Mutating a nanobody against a phage tail assembly protein

The target is a phage tail assembly protein from Burkholderiales, or possibly one domain of it: MAIKKGNAPKTIPAKLTIKGQGETNALNLTYRNLKSTEFKDFVESLQGKKDPFYPSVAVHIVAEWDTDYSLSIEGMQELEDERPGTLRAIIEGFHKSRQFALEKN

The starting binder is a nanobody of 117 residues: QVQLAESGGGLVQPGGSLRLSCSASGGISIILIMGWYRQAPGKQRELVASIFMQGPVSTNYADSVKGRFTISRDNVEKRVYLEMNNLKPEDTAVYYCNALSVGGDYWGQGTQVTVSS

The two are predicted to dock like this:
């Protein structure tokens, strides 16, 4: 499919591998494929606000997922509290899923 | 645009300690997460430790380094550190500083850590 104005996907499915606590678990989710300027503006808008920074970012970028934690500030806080490092994995996966890489091999 | 400078690698004996340092400089891009990855010859690059750069400190470690390594930050000097204690031969690798900003994913050039008798 050729690249044309406005035809970038609106969402991106991803499968994250969460390693820790002696386990390896999958987290399947769908990211909102925000424009780079939209994501930058959102993160800047969080400065000075009372909401928790990283849960707010995660709620903003995740459209749906396959876990029973709620897609909310509270759900992201609970998930991170029980499995530290999960918010990092979610945010890292957002950037990796959106980066276009040329096919090699 | 973020530029990363690493230091502190070297050769140590098993049981020894090293402290890696990484300083971030450059534009006004917000840095979300910084961390350390490592890559041994013939292996894939793996996460060692990460730290949130915004809000309260929050850290994460690979299982293989928990209790031995400590990541910390100095927001005034825009630095992160990796204090590595009780080093083992399997910790031998090139260690890379990484910064995940809103504008992109940035990597240092790497610093060699060698743990050998």
């Amino acid at each position: 499919m050729a690249i044309k104005k406005g035809n970038a996907p609106k969402t991106i499915p991803a499968k994250l591998t969460i390693k820790g606590q002696g386990e390896t678990n999958a987290l399947n989710l769908t990211y909102r494929n925000l424009k780079s300027t939209e994501f930058k503006d959102f993160v800047e808008s969080l400065q000075g606000k009372k909401d928790p920074f990283y849960p707010s970012v995660a709620v903003h970028i995740v459209a749906e997922w396959d876990t029973d934690y709620s897609l909310s500030i509270e759900g992201m806080q609970e998930l991170e509290d029980e499995r530290p490092g999960t918010l990092r994995a979610i945010i890292e996966g957002f950037h990796k899923s959106r980066q276009f890489a040329l096919e090699k091999n | 645009q973020v530029q990363l400078a690493e230091s502190g690698g070297g050769l140590v004996q098993p049981g020894g300690s090293l402290r890696l340092s990484c300083s971030a400089s450059g534009g006004i891009s917000i840095i979300l997460i910084m961390g350390w990855y490592r890559q041994a010859p013939g292996k894939q690059r793996e996460l060692v430790a990460s730290i949130f750069m915004q809000g309260p400190v929050s850290t994460n470690y690979a299982d293989s380094v928990k209790g031995r390594f400590t990541i910390s930050r100095d927001n005034v000097e825009k630095r992160v550190y990796l204090e590595m204690n009780n080093l083992k031969p399997e910790d031998t690798a090139v260690y890379y500083c990484n910064a995940l900003s809103v504008g992109g994913d940035y990597w240092g050039q790497g610093t060699q850590v060698t743990v050998s008798s």

The site is mostly helical. On the target, Phe39, Val43, Phe53 and Tyr54 offer greasy and aromatic surface, while the stretch from Arg88 to Lys96 mixes charged and nonpolar side chains. The nanobody meets it with all three CDR loops and part of its framework. Residues are numbered sequentially along each chain, not by an antibody scheme.

Every structure and binding effect here comes from computation, and none has been measured. Each round mutates the parent sequence, meaning the best design so far, and is compared with it.

Round 1 tries Phe52→Trp + Gly55→Ser in CDR2, and the pair ranks better than the starting design. Phe52 rests only on the target's Tyr54, whereas the larger tryptophan ring also reaches Glu80 and Leu87, plausibly filling spare room. Ser55 just brushes the target's Phe53 and Tyr54, and the binder's Ile33 trades Ile91 for Tyr54. Tryptophan is the likelier contributor, though it is not tested alone. Both mutations join the parent sequence.

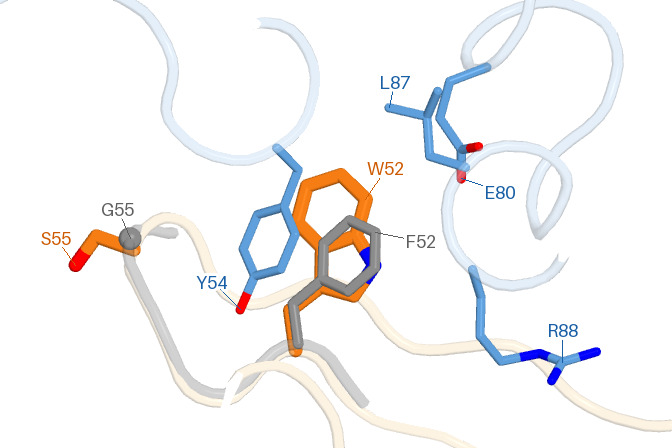
Phe52→Trp + Gly55→Ser near the target's Tyr54, Glu80, Leu87 and Arg88, with old side chains in gray, new ones in orange and target residues in blue. These views use one predicted model apiece and draw its polar contacts as dashes; the text goes by what most predictions agree on, which may be fewer bonds.

In round 2, Leu100→Pro + Val102→Asn scores far below the parent. These CDR3 residues had been lying against the target, Leu100 on Glu92 and Val102 on Lys40 and Val43. The variant has no reliable pose, but proline restricts the backbone and asparagine puts a polar group on a greasy spot, so either could be responsible.

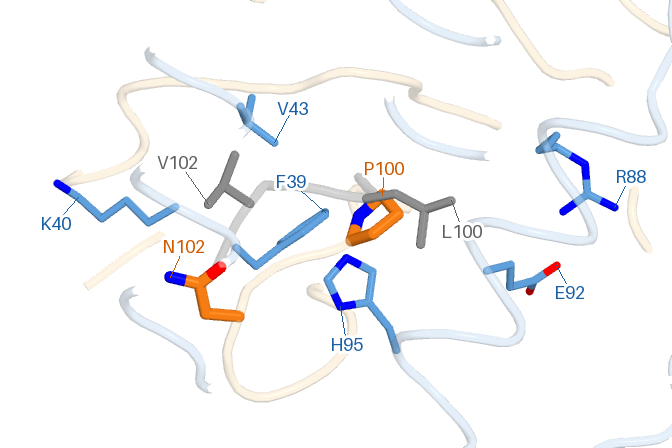
Leu100→Pro + Val102→Asn laid onto the parent's pose, with target residues including Val43, Glu92 and His95.

Round 3, Ser50→Tyr + Asp105→Ser, is computed to be strongly unfavorable. In the parent, Ser50 of CDR2 grazes the target's Arg88, and Asp105 of CDR3 sits near the like-charged Glu92. The variant docks differently, with Tyr50 hydrogen bonding to the target's Glu44 and Ser105 to the backbone of Gly48. A tyrosine may simply be too big for the original arrangement.

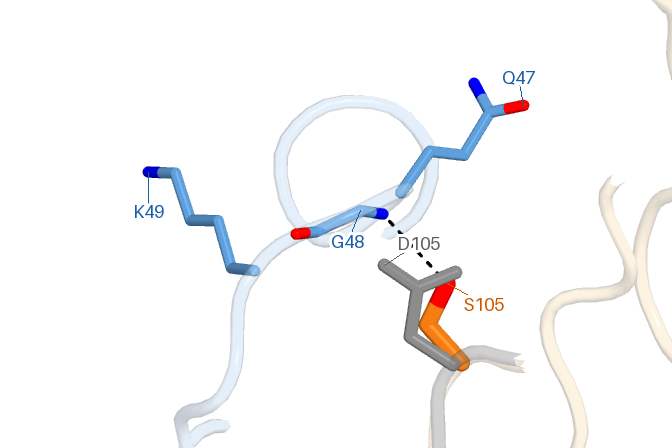
Asp105→Ser by the target's Gln47, Gly48 and Lys49, with the old binder laid onto the new pose.

With Ser101→Gly + Asp105→Asn in round 4, predicted affinity is much lower, and the binder's placement becomes uncertain. Ser101 had hydrogen bonded through its backbone to the target's His95. Glycine could do that too, but may leave CDR3 too flexible. Removing the negative charge near the target's Glu92 sounds helpful, yet it does not rescue this pair.

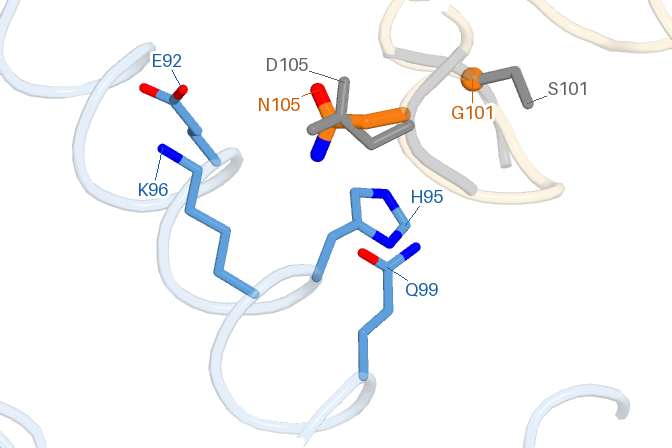
Ser101→Gly + Asp105→Asn laid onto the parent's pose, near the target's Glu92, His95, Lys96 and Gln99.

Round 5 brings Ile33→Val + Gly104→Lys, which ranks far worse. Ile33 in CDR1 spans the target's Tyr54 and Arg88, while valine, a carbon shorter, keeps only Arg88. The framework's Leu47 also loses Arg88. Position 104 swaps a faint touch on the target's His95 for one on Gln99, so the lysine seems to offer little in return.

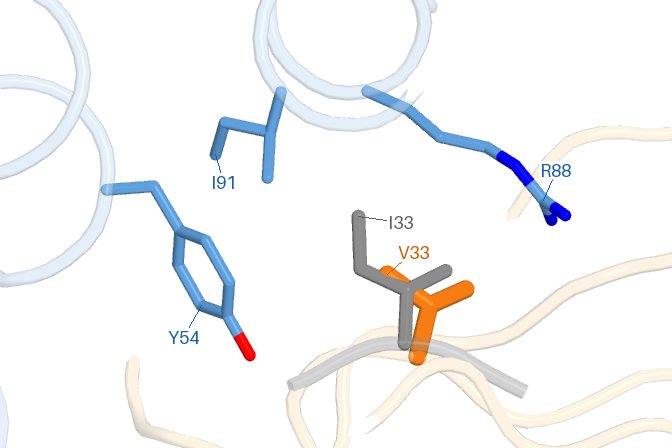
Ile33→Val beside the target's Tyr54, Arg88 and Ile91.

Leu32→Trp + Leu100→Gln, in round 6, also scores far below the parent. Leu32 in CDR1 had nestled against the target's Phe53 and made a backbone hydrogen bond to Tyr54, while Leu100 lay on Glu92. No dependable pose emerges. Tryptophan may crowd the first site, and glutamine may be too polar for the second.

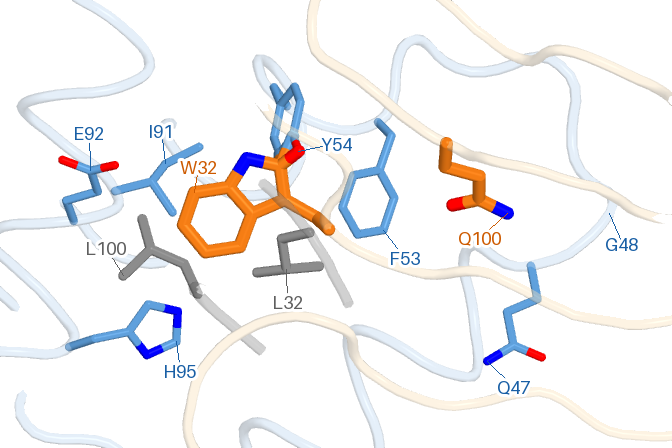
Leu32→Trp + Leu100→Gln with target residues including Phe53, Tyr54, Glu92 and His95.

Round 7 tests Gln54→Arg + Asp105→Glu, and predicted affinity is higher. Arg54 in CDR2 does what glutamine did, lying on the target's Phe53 and Tyr54 and keeping a backbone hydrogen bond to the latter. Glu105 is still near the target's Glu92, but its extra carbon lets it form a salt bridge with Lys96. That is the most visible gain, though arginine may contribute too. Both are carried forward.

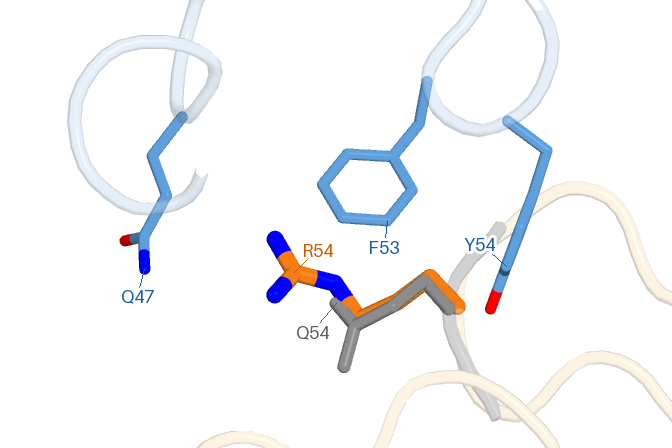
Gln54→Arg beside the target's Gln47, Phe53 and Tyr54.

In round 8, Arg54→Glu + Glu105→Asp ranks worse than this new parent. Glu54 keeps the arginine's contacts and adds a hydrogen bond to the target's Gln47, but Asp105 falls short of Lys96. The framework's Leu47 and Asp63 lose some packing, while Ile30 and Leu100 gain some. The result fits a useful role for the salt bridge, although the charge reversal at 54 could also matter.

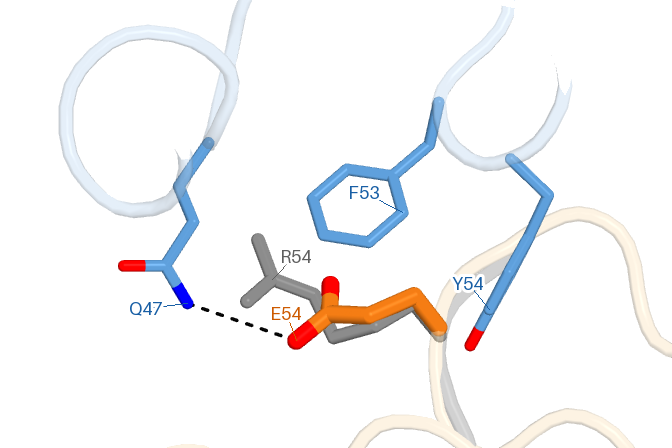
Arg54→Glu with the target's Gln47, Phe53 and Tyr54.

Round 9 makes two conservative CDR3 mutations, Ser101→Thr + Val102→Leu, and they are computed to be highly unfavorable. Thr101 retains the backbone hydrogen bond to the target's His95, and Leu102 covers Phe39 and Val43 as valine did. The contacts do not explain the drop.

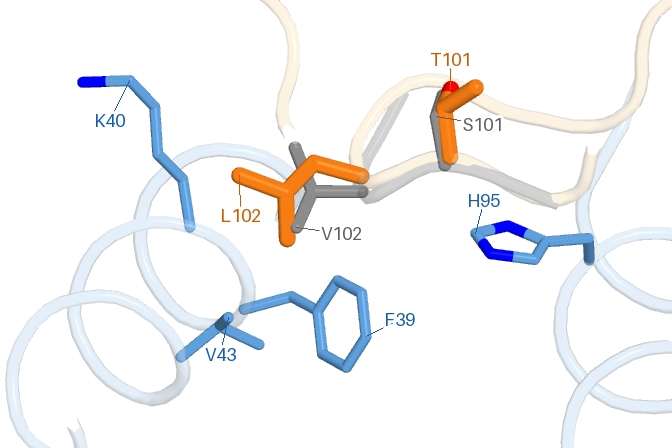
Ser101→Thr + Val102→Leu near the target's Phe39, Lys40, Val43 and His95.

For round 10's Arg54→Phe + Ser58→Leu, predicted affinity is far lower. Phe54 preserves the contacts with the target's Phe53 and Tyr54, and Leu58 presses on Glu80, which serine only skimmed. Farther off, the framework's Asn60 lets go of the target's Gly85, and Asp63 of Gly20 and Gln21. Added bulk in CDR2 may be levering that edge away.

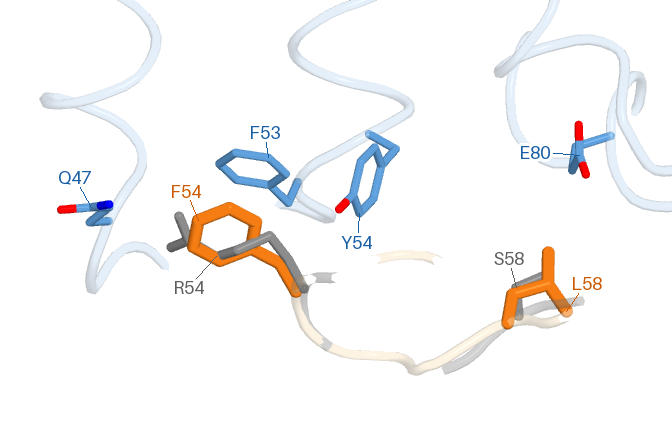
Arg54→Phe + Ser58→Leu among the target's Gln47, Phe53, Tyr54 and Glu80.

Round 11, Ile31→Leu + Ser101→Glu, scores above the parent. Neither residue at 31 in CDR1 makes steady contact, and Glu101 keeps serine's backbone hydrogen bond to the target's His95. The gains appear elsewhere, as the binder's Ile30 settles on Glu44, Ser50 on Arg88 and Leu100 on His95. The effect may be indirect, through how the loops sit. Both mutations enter the parent sequence.

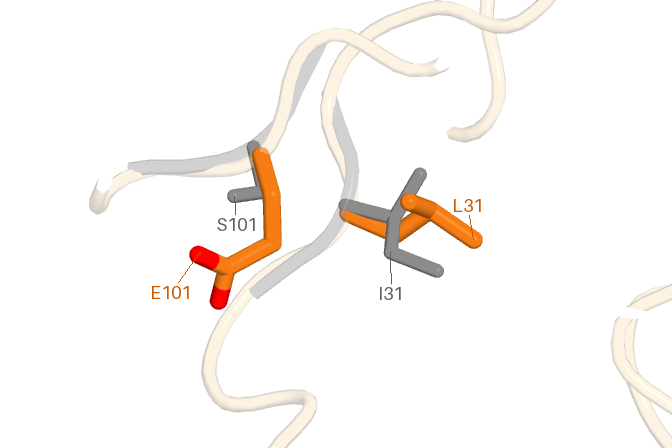
Ile31→Leu + Ser101→Glu, with no target residue close enough to be drawn.

Round 12 pairs Leu32→Gln + Gly103→Leu and ranks much worse, with no trustworthy pose. Glutamine puts a polar amide where leucine lay against the target's Phe53. Gly103 only grazed the target's His95, but CDR3 may need a glycine there to turn.

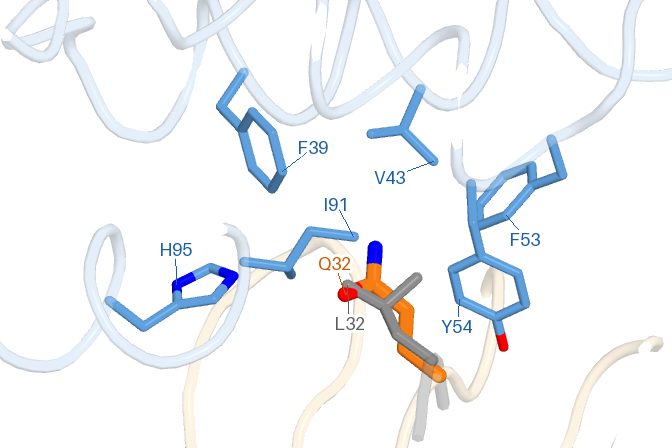
Leu32→Gln amid target residues including Phe39, Val43, Phe53 and Tyr54.

Ser55→Tyr + Leu100→Ser, in round 13, is computed to be very unfavorable. Tyr55, for all its size, hardly touches the target's Phe53 and Tyr54, just like serine. Leu100 had covered the target's Ile91, Glu92 and His95, and Ser100 offers only a hydrogen bond to His95. Small gains at the binder's Ile33 and Asn60 apparently cannot replace that nonpolar cover.

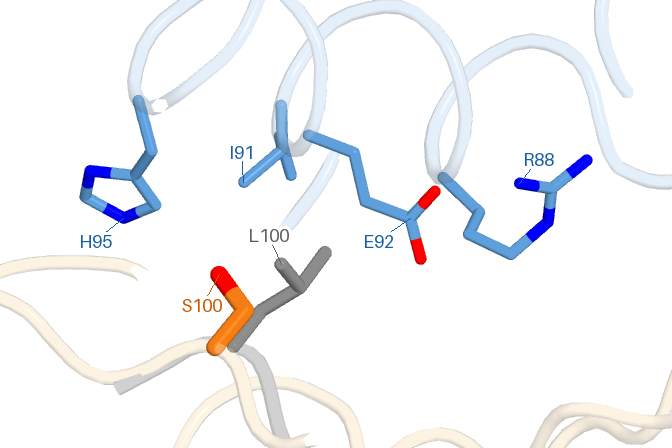
Leu100→Ser facing the target's Arg88, Ile91, Glu92 and His95.

In round 14, Ser29→Met + Glu105→Lys scores far below the parent and cannot be placed with confidence. Ser29 in CDR1 had lightly touched the target's Lys40 and Glu44, while Glu105 lay against Glu92 and Lys96. Lysine might suit Glu92, but it could be repelled by Lys96, and the bulkier methionine may be a problem of its own.

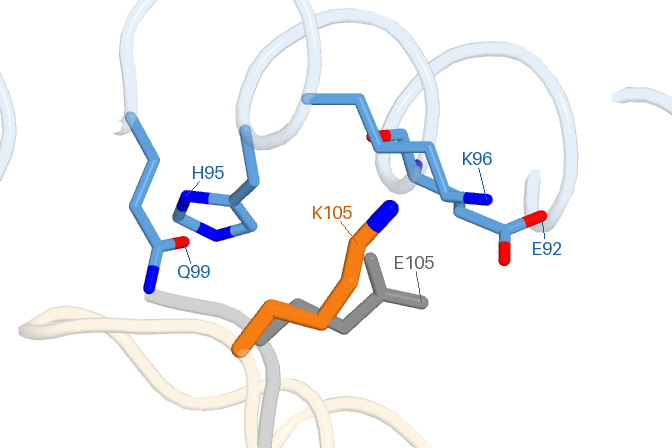
Glu105→Lys laid onto the parent's pose, near the target's Glu92, His95, Lys96 and Gln99.

Round 15 tries Ile30→Val + Trp52→Pro, and predicted affinity is much lower. Both side chains shrink. Val30 keeps the target's Val43 but loses Glu44, and Pro52 keeps Tyr54 but gives up Glu80 and Leu87. The lost surface is a plausible cause, and proline may also distort the start of CDR2.

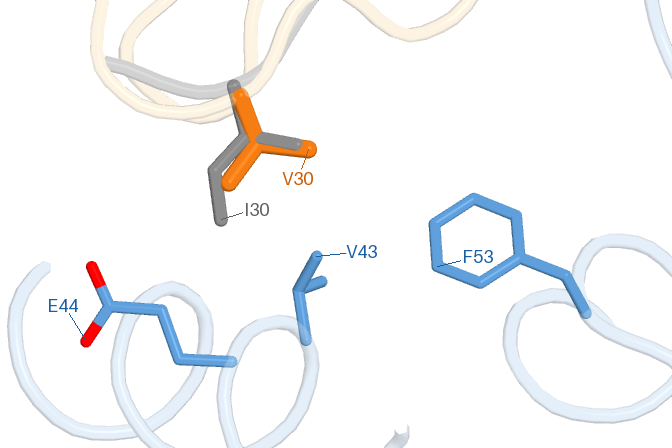
Ile30→Val next to the target's Val43, Glu44 and Phe53.

Round 16 restores two starting residues with Glu101→Ser + Glu105→Asp, and ranks far worse. The backbone hydrogen bond from 101 to the target's His95 survives, but Asp105 stops packing on Glu92 and Lys96 while staying near Glu92's charge. The binder's Leu100 also slips off Ile91 and His95, and Ile30 off Glu44. The glutamates therefore seem to help seat the interface, though their shares cannot be separated.

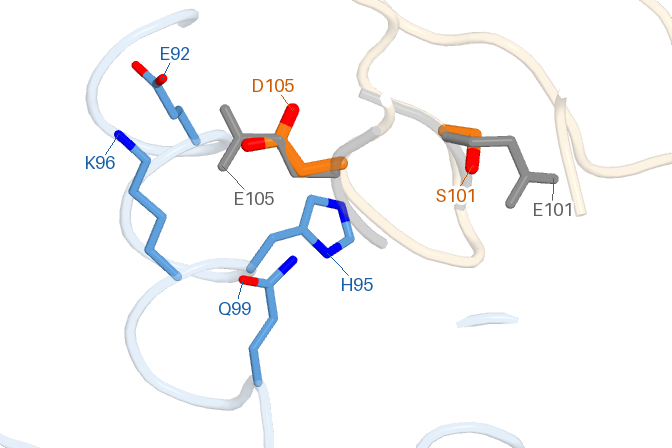
Glu101→Ser + Glu105→Asp by the target's Glu92, His95, Lys96 and Gln99.

Leu100→Ser + Glu105→Thr is computed to be strongly unfavorable in round 17. The pose shifts, and both positions leave the target's Ile91 to Lys96 stretch, with Ser100 landing on Phe53 and Thr105 just reaching it. Two short polar side chains seem unable to hold CDR3 on that helix.

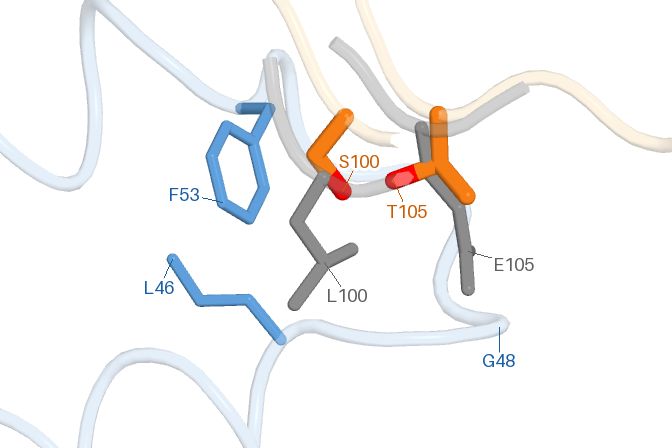
Leu100→Ser + Glu105→Thr near the target's Leu46, Gly48 and Phe53, with the old binder laid onto the new pose.

Round 18, Ser50→Asn + Arg54→Lys, scores far below the parent. Lys54 keeps the arginine's contacts and adds a hydrogen bond to the target's Gln47. Asn50 loosens serine's hold on the target's Arg88, which picks up the binder's Tyr37, Asn98 and Leu100 but loses Leu47. The framework's Asp63 also leaves Gly20 and Gln21. Even a modest enlargement at 50 may disturb this area, though lysine cannot be excluded.

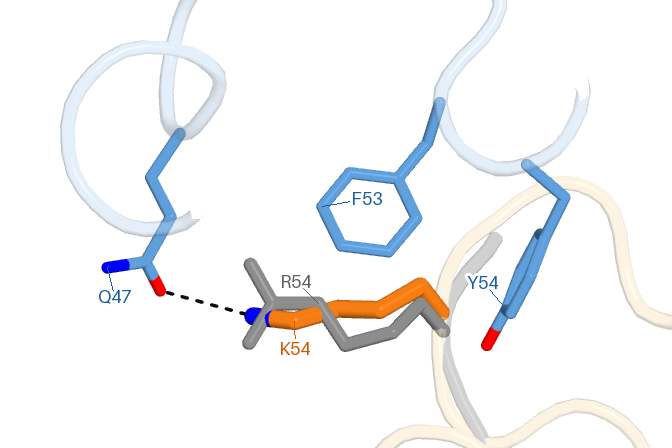
Arg54→Lys alongside the target's Gln47, Phe53 and Tyr54.

The best design is the one from round 11, carrying Ile31→Leu + Phe52→Trp + Gln54→Arg + Gly55→Ser + Ser101→Glu + Asp105→Glu. It ranks far better than the start, and its interface is predicted with confidence: QVQLAESGGGLVQPGGSLRLSCSASGGISILLIMGWYRQAPGKQRELVASIWMRSPVSTNYADSVKGRFTISRDNVEKRVYLEMNNLKPEDTAVYYCNALEVGGEYWGQGTQVTVSS

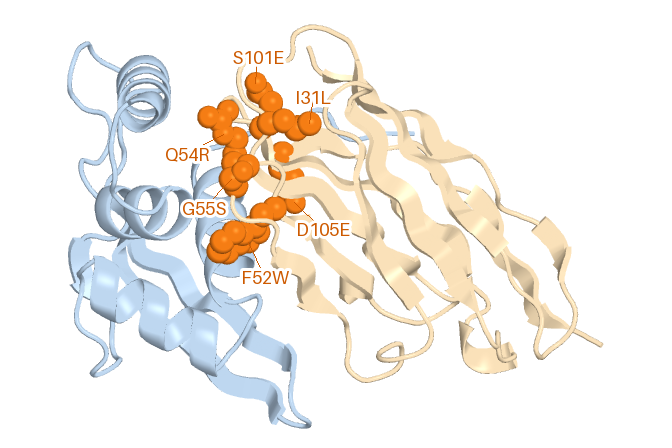
The whole final complex, with the target in pale blue, the binder in pale orange and side chains that differ from the start as orange spheres.

So what does this target want? Mutations always came in pairs, so preferences at single positions are inferences. The predictions favor well-fitted aliphatic side chains on the binder: Ile30 on the target's Val43 and Glu44, Leu32 on Phe53, Ile33 between Tyr54 and Arg88, Leu100 across Ile91, Glu92 and His95, and Val102 on Phe39, Lys40 and Val43. They also favor a large aromatic at 52, reaching Glu80 and Leu87, and backbone hydrogen bonds from binder residues 32, 53 and 54 to the target's Tyr54.

Among the charged residues, the best combination has arginine at 54 and glutamates at 101 and 105, the latter long enough to reach the target's Lys96. The framework takes part too, with Tyr37, Leu47, Asn60 and Asp63 all touching the target.

The predictions argue against shortening the aliphatic anchors or making them polar, enlarging Leu32, Ser50 or Val102, putting proline at 52 or 100, and replacing the glycines at 103 and 104 with big side chains. An extra hydrogen bond is not enough to recommend a mutation here, since several variants gain one and still rank worse.